A helical minibinder against the mRNA interferase RelE/StbE

The surface covered in this study consists of a short strand and two helices of the mRNA interferase RelE/StbE from Hyphomicrobiales. The strand offers backbone groups for hydrogen bonding, while the helices present a patch of alanine, leucine and methionine alongside a few polar and charged side chains. The binder is a helical protein of 86 residues.

Target sequence: MKTVTYTSAALADLAKHRNRAAKIMDKVERYAADGLGNVKQLTGSPAKRLRVGDFRVIFEETATTITVSRIAPRGGIYD

Starting binder: SEDEQLRIQRIAMSFFYFEERVRKLEARAGPEGREVFRAILREAERLLQLFLANRKNPRRRRRVEAEMIAFMARHEEFLEREERRQ

Predicted starting complex, target first:
Amino acid sequence: MKTVTYTSAALADLAKHRNRAAKIMDKVERYAADGLGNVKQLTGSPAKRLRVGDFRVIFEETATTITVSRIAPRGGIYD
Amino acid sequence: SEDEQLRIQRIAMSFFYFEERVRKLEARAGPEGREVFRAILREAERLLQLFLANRKNPRRRRRVEAEMIAFMARHEEFLEREERRQ
């Protein structure tokens, strides 16, 4: 299972959408554990996005870690 | 520092899961029970706003984090009891 970290910006994003935070965190943990989820790599970037309902989780991934940098509603710059 | 960020992350994640527990209890509560959970959620919102407002001041942020931990601890027995009720 990969270690999941959230940046300060990502934690602030979770707080902004706190009614969805538990579901978002659960889906990130599921992806970290078994690689399951709606994931695409962002064009021209090492970052990936995981779709969780109406939200996109922006992250970078190594063999052992996942670092979440932003969490945004759909329809933003991370579509 | 990485250790500091992991501590902050752990506290914040615990707080988000704590709020979810309270929201679930509120959703199944009867009219007279529901207000207790709403009061808990209002205080949780206040603490989270203080956490965000003080994120750039480490000393103040740690004070708010301590309050968040104490708040969750104060309600733990009550939440566990309510989660077991039918």

All structures and outcomes described here come from computed predictions, and none from measurement.

At the start, the binder's first helix makes most of the contacts. Its Gln5 and Gln9 meet the target's strand, its Ala12, Met13, Phe16 and Tyr17 cover the nonpolar patch, and its Glu19, Glu20 and Arg23 lie around target Arg18, Asn19 and Ala22. The second helix adds Glu45, Leu48 and Leu52. Each design is made from, and compared with, the best one so far, called the working design.

The first design carries R23K. Binder Arg23 hydrogen-bonds to target Asn19 and to the backbone of target Arg18, close to that residue's positive charge. Predicted binding with R23K holds. The lysine only grazes these residues; elsewhere, binder Arg55 gains contact with target Ala12 and binder Gln5 loses its bond to target Ser8. The arginine's hydrogen bonds seem dispensable or compensated, and the mutation is not kept.

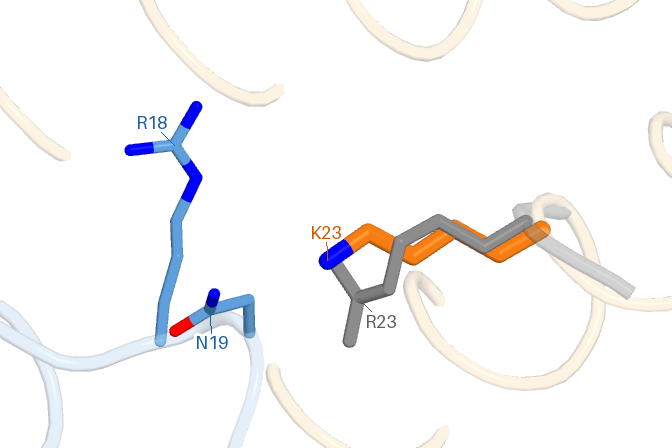
R23K beside target Arg18 and Asn19, with the old side chain in gray, the new one in orange and target residues in blue. In every panel, a dashed line is a polar contact in that particular model; the text follows the consensus of the predictions, so the two can differ.

M13F alters a first-helix methionine that rests against target Tyr6 and Met25. Swap in phenylalanine and the protein ends up a weaker binder in the prediction. The ring keeps both partners and adds target Leu11, which binder Gln9 now touches too. The added contacts do not explain the decline, though a rigid ring may fit less comfortably than a flexible chain.

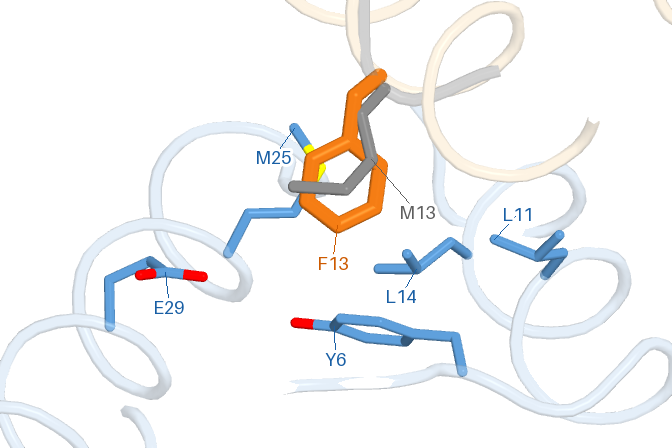
M13F among target Tyr6, Leu11, Leu14, Met25 and Glu29.

Q9V replaces a glutamine that hydrogen-bonds to the backbone of target Val4 and Tyr6 and lies against Thr5 and Tyr6. What it produces is far weaker predicted binding, and the binder can no longer be placed reliably. Valine's short, nonpolar side chain cannot form those bonds, which suggests that the amide anchors the helix to the strand.

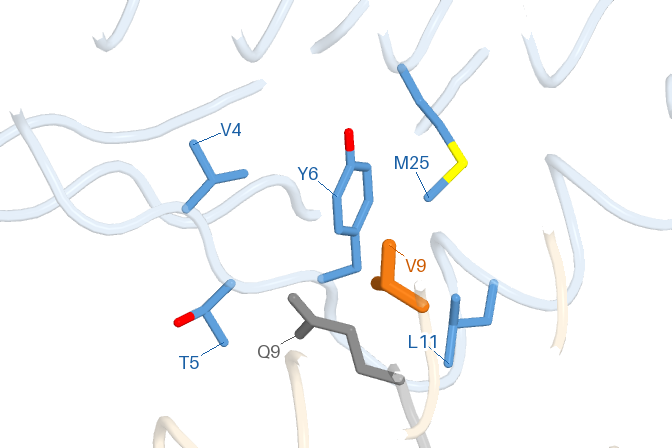
Q9V with target Val4, Thr5, Tyr6, Leu11 and Met25.

E32G lies in a binder loop, where the glutamate has no lasting contact with the target. Modelled binding with this mutation improves. Glycine makes no lasting contact either, and binder Gln5 loses its bond to target Ser8, so the interface offers no explanation. Glycine may simply suit the turn of the loop. E32G enters the working design.

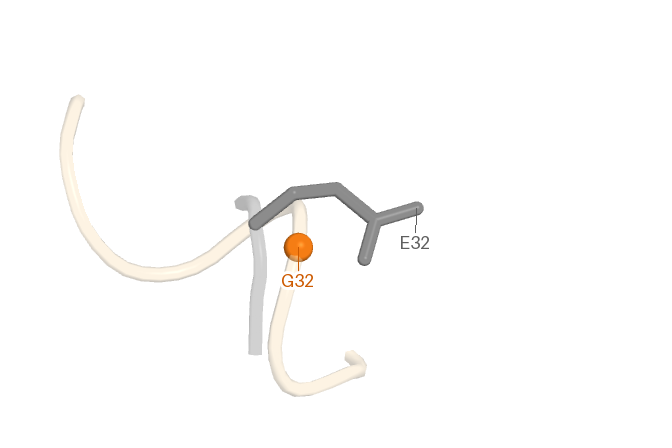
E32G, with no target residue near enough to be drawn.

E19Y changes a first-helix glutamate that, in the working design, only brushes target Arg18. With tyrosine swapped in, the binder is predicted to be weaker. It adopts a different pose, with the ring against target Leu11 and Ala12. The aromatic side chain may favor this nonpolar surface at the expense of the earlier arrangement.

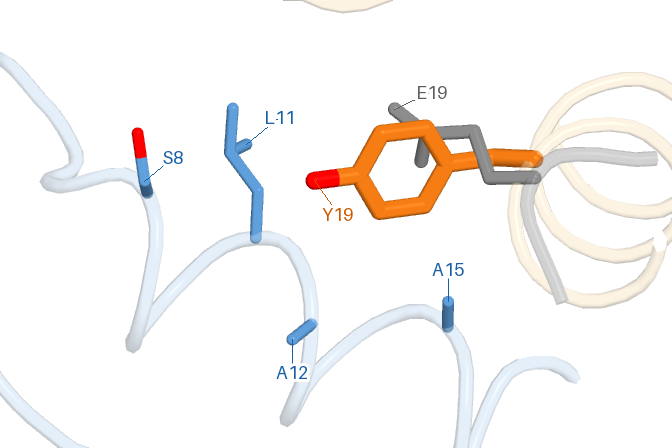
E19Y near target Ser8, Leu11, Ala12 and Ala15, with the old binder laid onto the new pose.

S1I/R55A changes two loop residues of the binder. Ser1 has no regular partner on the target, and Arg55 skims target Ser8 and Ala12. What the pair produces is tighter computed binding. Neither new residue holds a contact, and binder Leu52 loses its packing against target Ala12 and Ala15. The contacts leave the gain unexplained, and neither mutation can be credited alone. Both are carried forward.

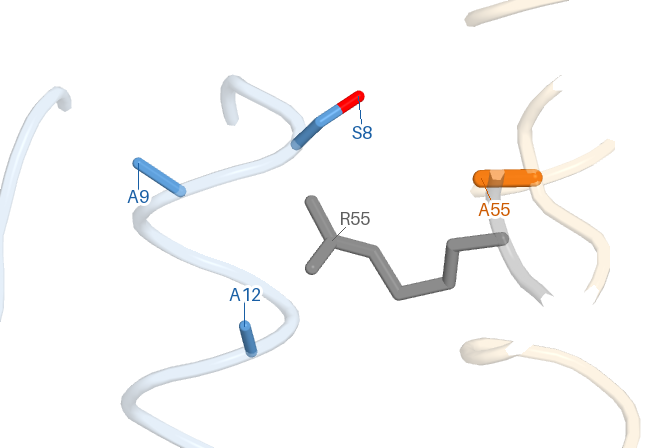
R55A near target Ser8, Ala9 and Ala12.

Q5T acts near the start of the first helix, where the working design's glutamine hydrogen-bonds to target Ser8 and the backbone of target Tyr6. Predicted binding with Q5T worsens. Threonine keeps no stable contact, probably because its hydroxyl sits too close to the helix to reach the strand.

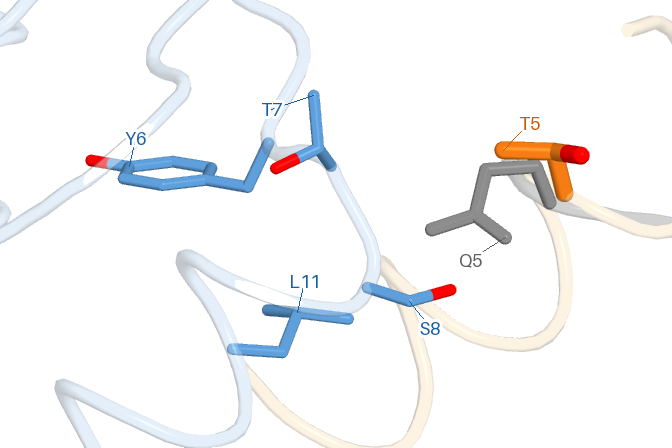
Q5T beside target Tyr6, Thr7, Ser8 and Leu11.

E20D shortens a first-helix glutamate that leans on target Ala22. Swap in aspartate and the binder is expected to bind much like the working design. The contact with Ala22 persists, so the extra methylene appears unnecessary. The working design keeps its glutamate.

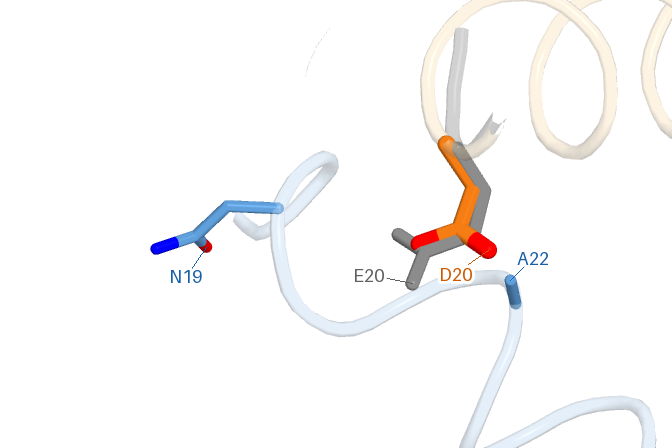
E20D beside target Asn19 and Ala22.

E45R reverses a charge on the second helix, where the glutamate lies against target Arg18 and forms a salt bridge with it. The result is essentially unaltered predicted binding. The new arginine still packs against Arg18, despite the like charges. This salt bridge seems to contribute little, perhaps because binder Glu19 also pairs with Arg18. The mutation is not adopted.

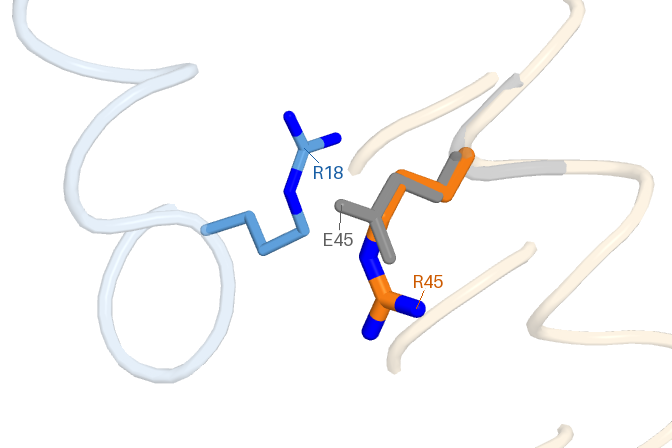
E45R next to target Arg18.

E19K reverses the charge of that first-helix glutamate, the other salt-bridge partner of target Arg18. Computed binding with E19K worsens sharply, and no dependable placement of the binder emerges. Lysine would turn an attraction into a repulsion. Since neutral tyrosine also does harm here, though less, the position appears to call for a negative charge.

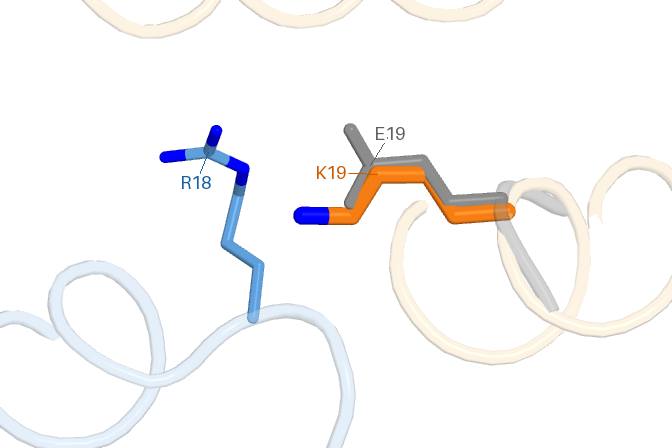
E19K near target Arg18, with the variant laid onto the earlier design's pose.

I11M concerns a first-helix isoleucine with no persistent target contact. Swap in methionine and the design ends up a stronger binder in the model. The methionine does not engage the target either. Binder Phe16 stops packing against target Arg18, and binder Arg23 no longer sits close to that like charge. Eased repulsion is a possible reason, but E45R removes the same close approach without a net gain, so the cause is uncertain. I11M joins the working design.

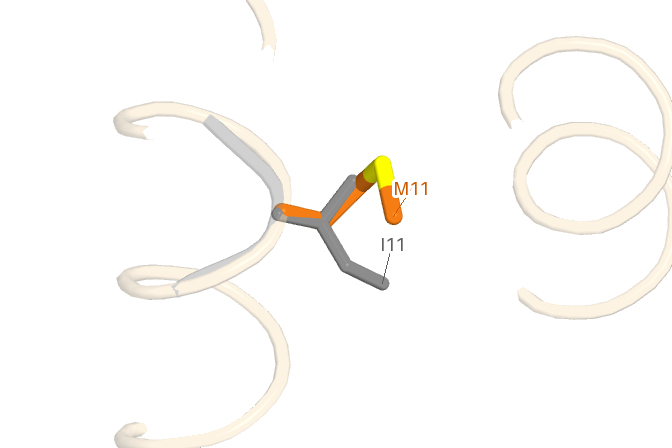
I11M, with no target residue close enough to appear.

R23A/Q49M changes both interface helices. Binder Arg23 now rests on target Asn19, while Gln49 of the second helix just reaches target Arg18. Together the mutations produce weaker predicted binding. Alanine loses the Asn19 contact, and methionine makes only glancing contact with target Ala15 and Arg18. As lysine is tolerated at position 23, a long side chain may help there, but the two effects cannot be separated.

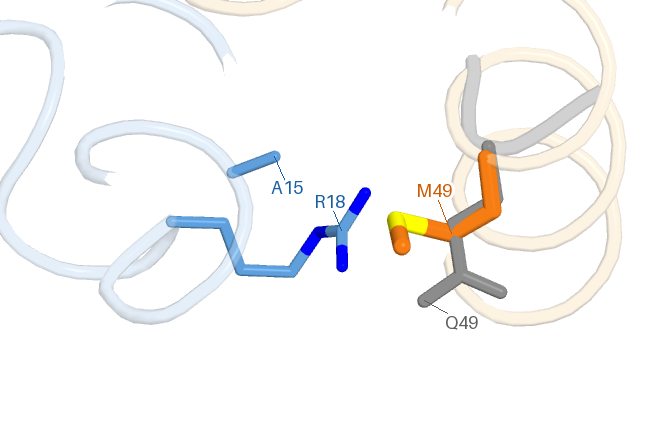
Q49M near target Ala15 and Arg18.

L52I moves the branch point of a second-helix leucine that now lies against target Leu11. Modelled binding with L52I worsens. Isoleucine meets target Ala12 instead, while binder Glu19 gains packing with target Arg18, and binder Leu48 with target Ala15 and Arg18. These additions apparently fail to make up for leucine's fit against Leu11, or for its greater ease in a helix.

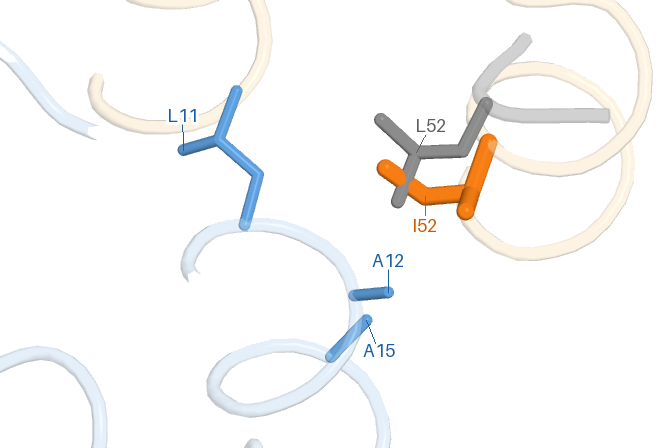
L52I beside target Leu11, Ala12 and Ala15.

R62E reverses a charge on the third helix, where the arginine has no consistent contact with the target. With glutamate swapped in, the binder is predicted to bind about as well as the working design. The new residue also has no partner, which probably accounts for the indifference, and it is not retained.

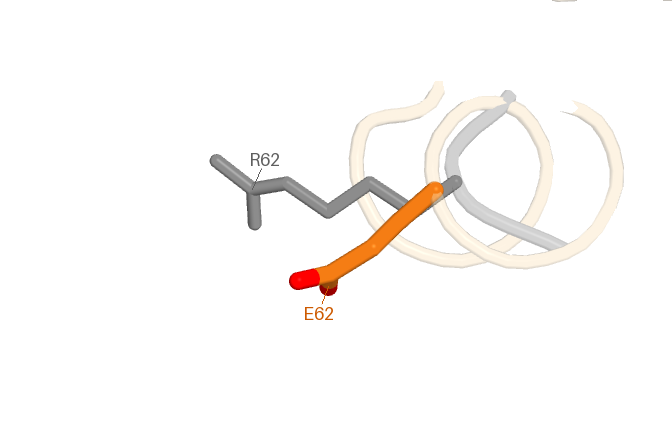
R62E, with no target residue within drawing range.

Q5H/M13I replaces the glutamine bonded to target Ser8 and the Tyr6 backbone, together with the methionine lying on target Tyr6 and Met25. What the pair produces is about the same computed binding. Histidine preserves the backbone bond and touches target Thr7, though the Ser8 bond is gone, and isoleucine keeps the methionine's partners. Each seems to do the essential job of its predecessor, although opposing effects could be cancelling. Neither is carried forward.

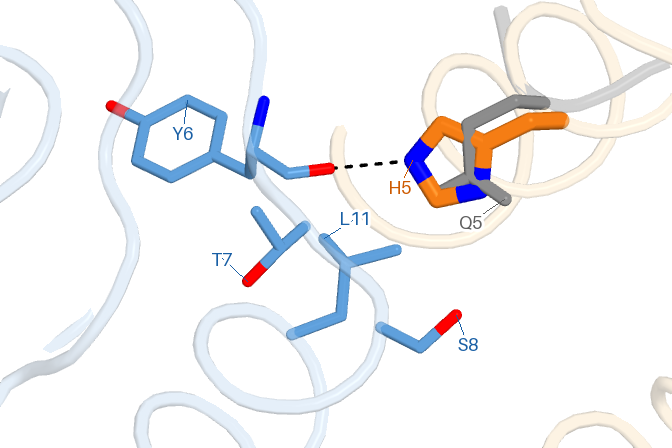
Q5H beside target Tyr6, Thr7, Ser8 and Leu11.

M13V/R23W shrinks the binder residue lying on target Tyr6 and Met25 and puts a bulky ring in place of the arginine resting on target Asn19. Predicted binding with these mutations worsens greatly, leaving no trustworthy pose from which to read contacts. Valine may be too small for its patch, tryptophan may crowd the polar edge of the site, or both.

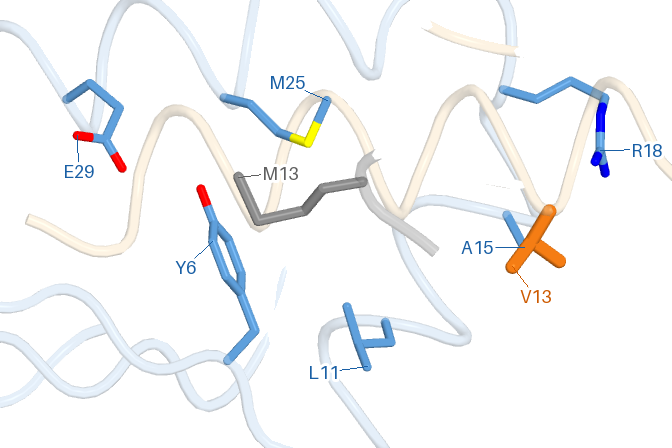
M13V among target Tyr6, Leu11, Ala15, Arg18, Met25 and Glu29, with the variant laid onto the earlier design's pose.

The best design overall carries S1I/I11M/E32G/R55A. It is predicted to bind far better than the starting binder, and its interface is modelled with confidence.

Final binder: IEDEQLRIQRMAMSFFYFEERVRKLEARAGPGGREVFRAILREAERLLQLFLANAKNPRRRRRVEAEMIAFMARHEEFLEREERRQ

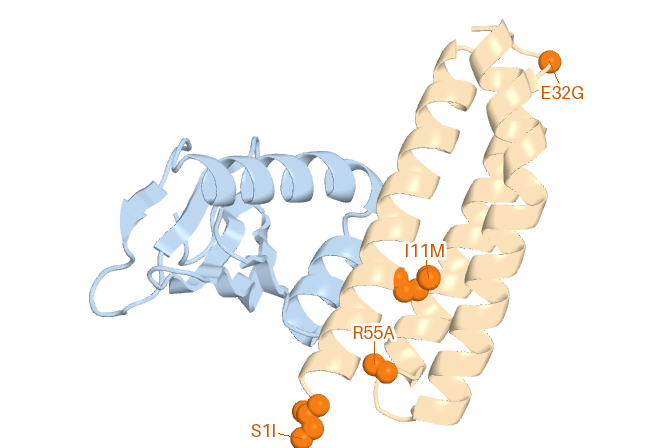
The whole final complex, with the target in pale blue, the binder in pale orange and side chains that differ from the start as orange spheres.

Against this target, the predictions favor a helix that hydrogen-bonds to the strand, covers the nonpolar patch and offers an acid to target Arg18. At the strand, this means glutamine at binder position 9 and, at position 5, a side chain able to reach the target's Tyr6 backbone, either glutamine or apparently histidine. Position 13 suits a medium-sized nonpolar residue, methionine or perhaps isoleucine. Binder Ala12, Phe16 and Tyr17 complete the cover, with Tyr17 also bonding to target Asp26, though no design tests them. Glutamate is favored at position 19, leucine at 52 and possibly a long polar residue at 23, whereas position 20 accepts a shorter acid and positions 45 and 62 accept either charge.

The predictions argue against short, branched residues at positions 5 and 9, phenylalanine at 13, lysine or tyrosine at 19, isoleucine at 52, and the pairs R23A/Q49M and M13V/R23W. Every predicted gain comes from positions with little or no target contact, for reasons the contacts do not settle. The favored course is therefore to preserve the chemistry of the binding face and vary the residues around it.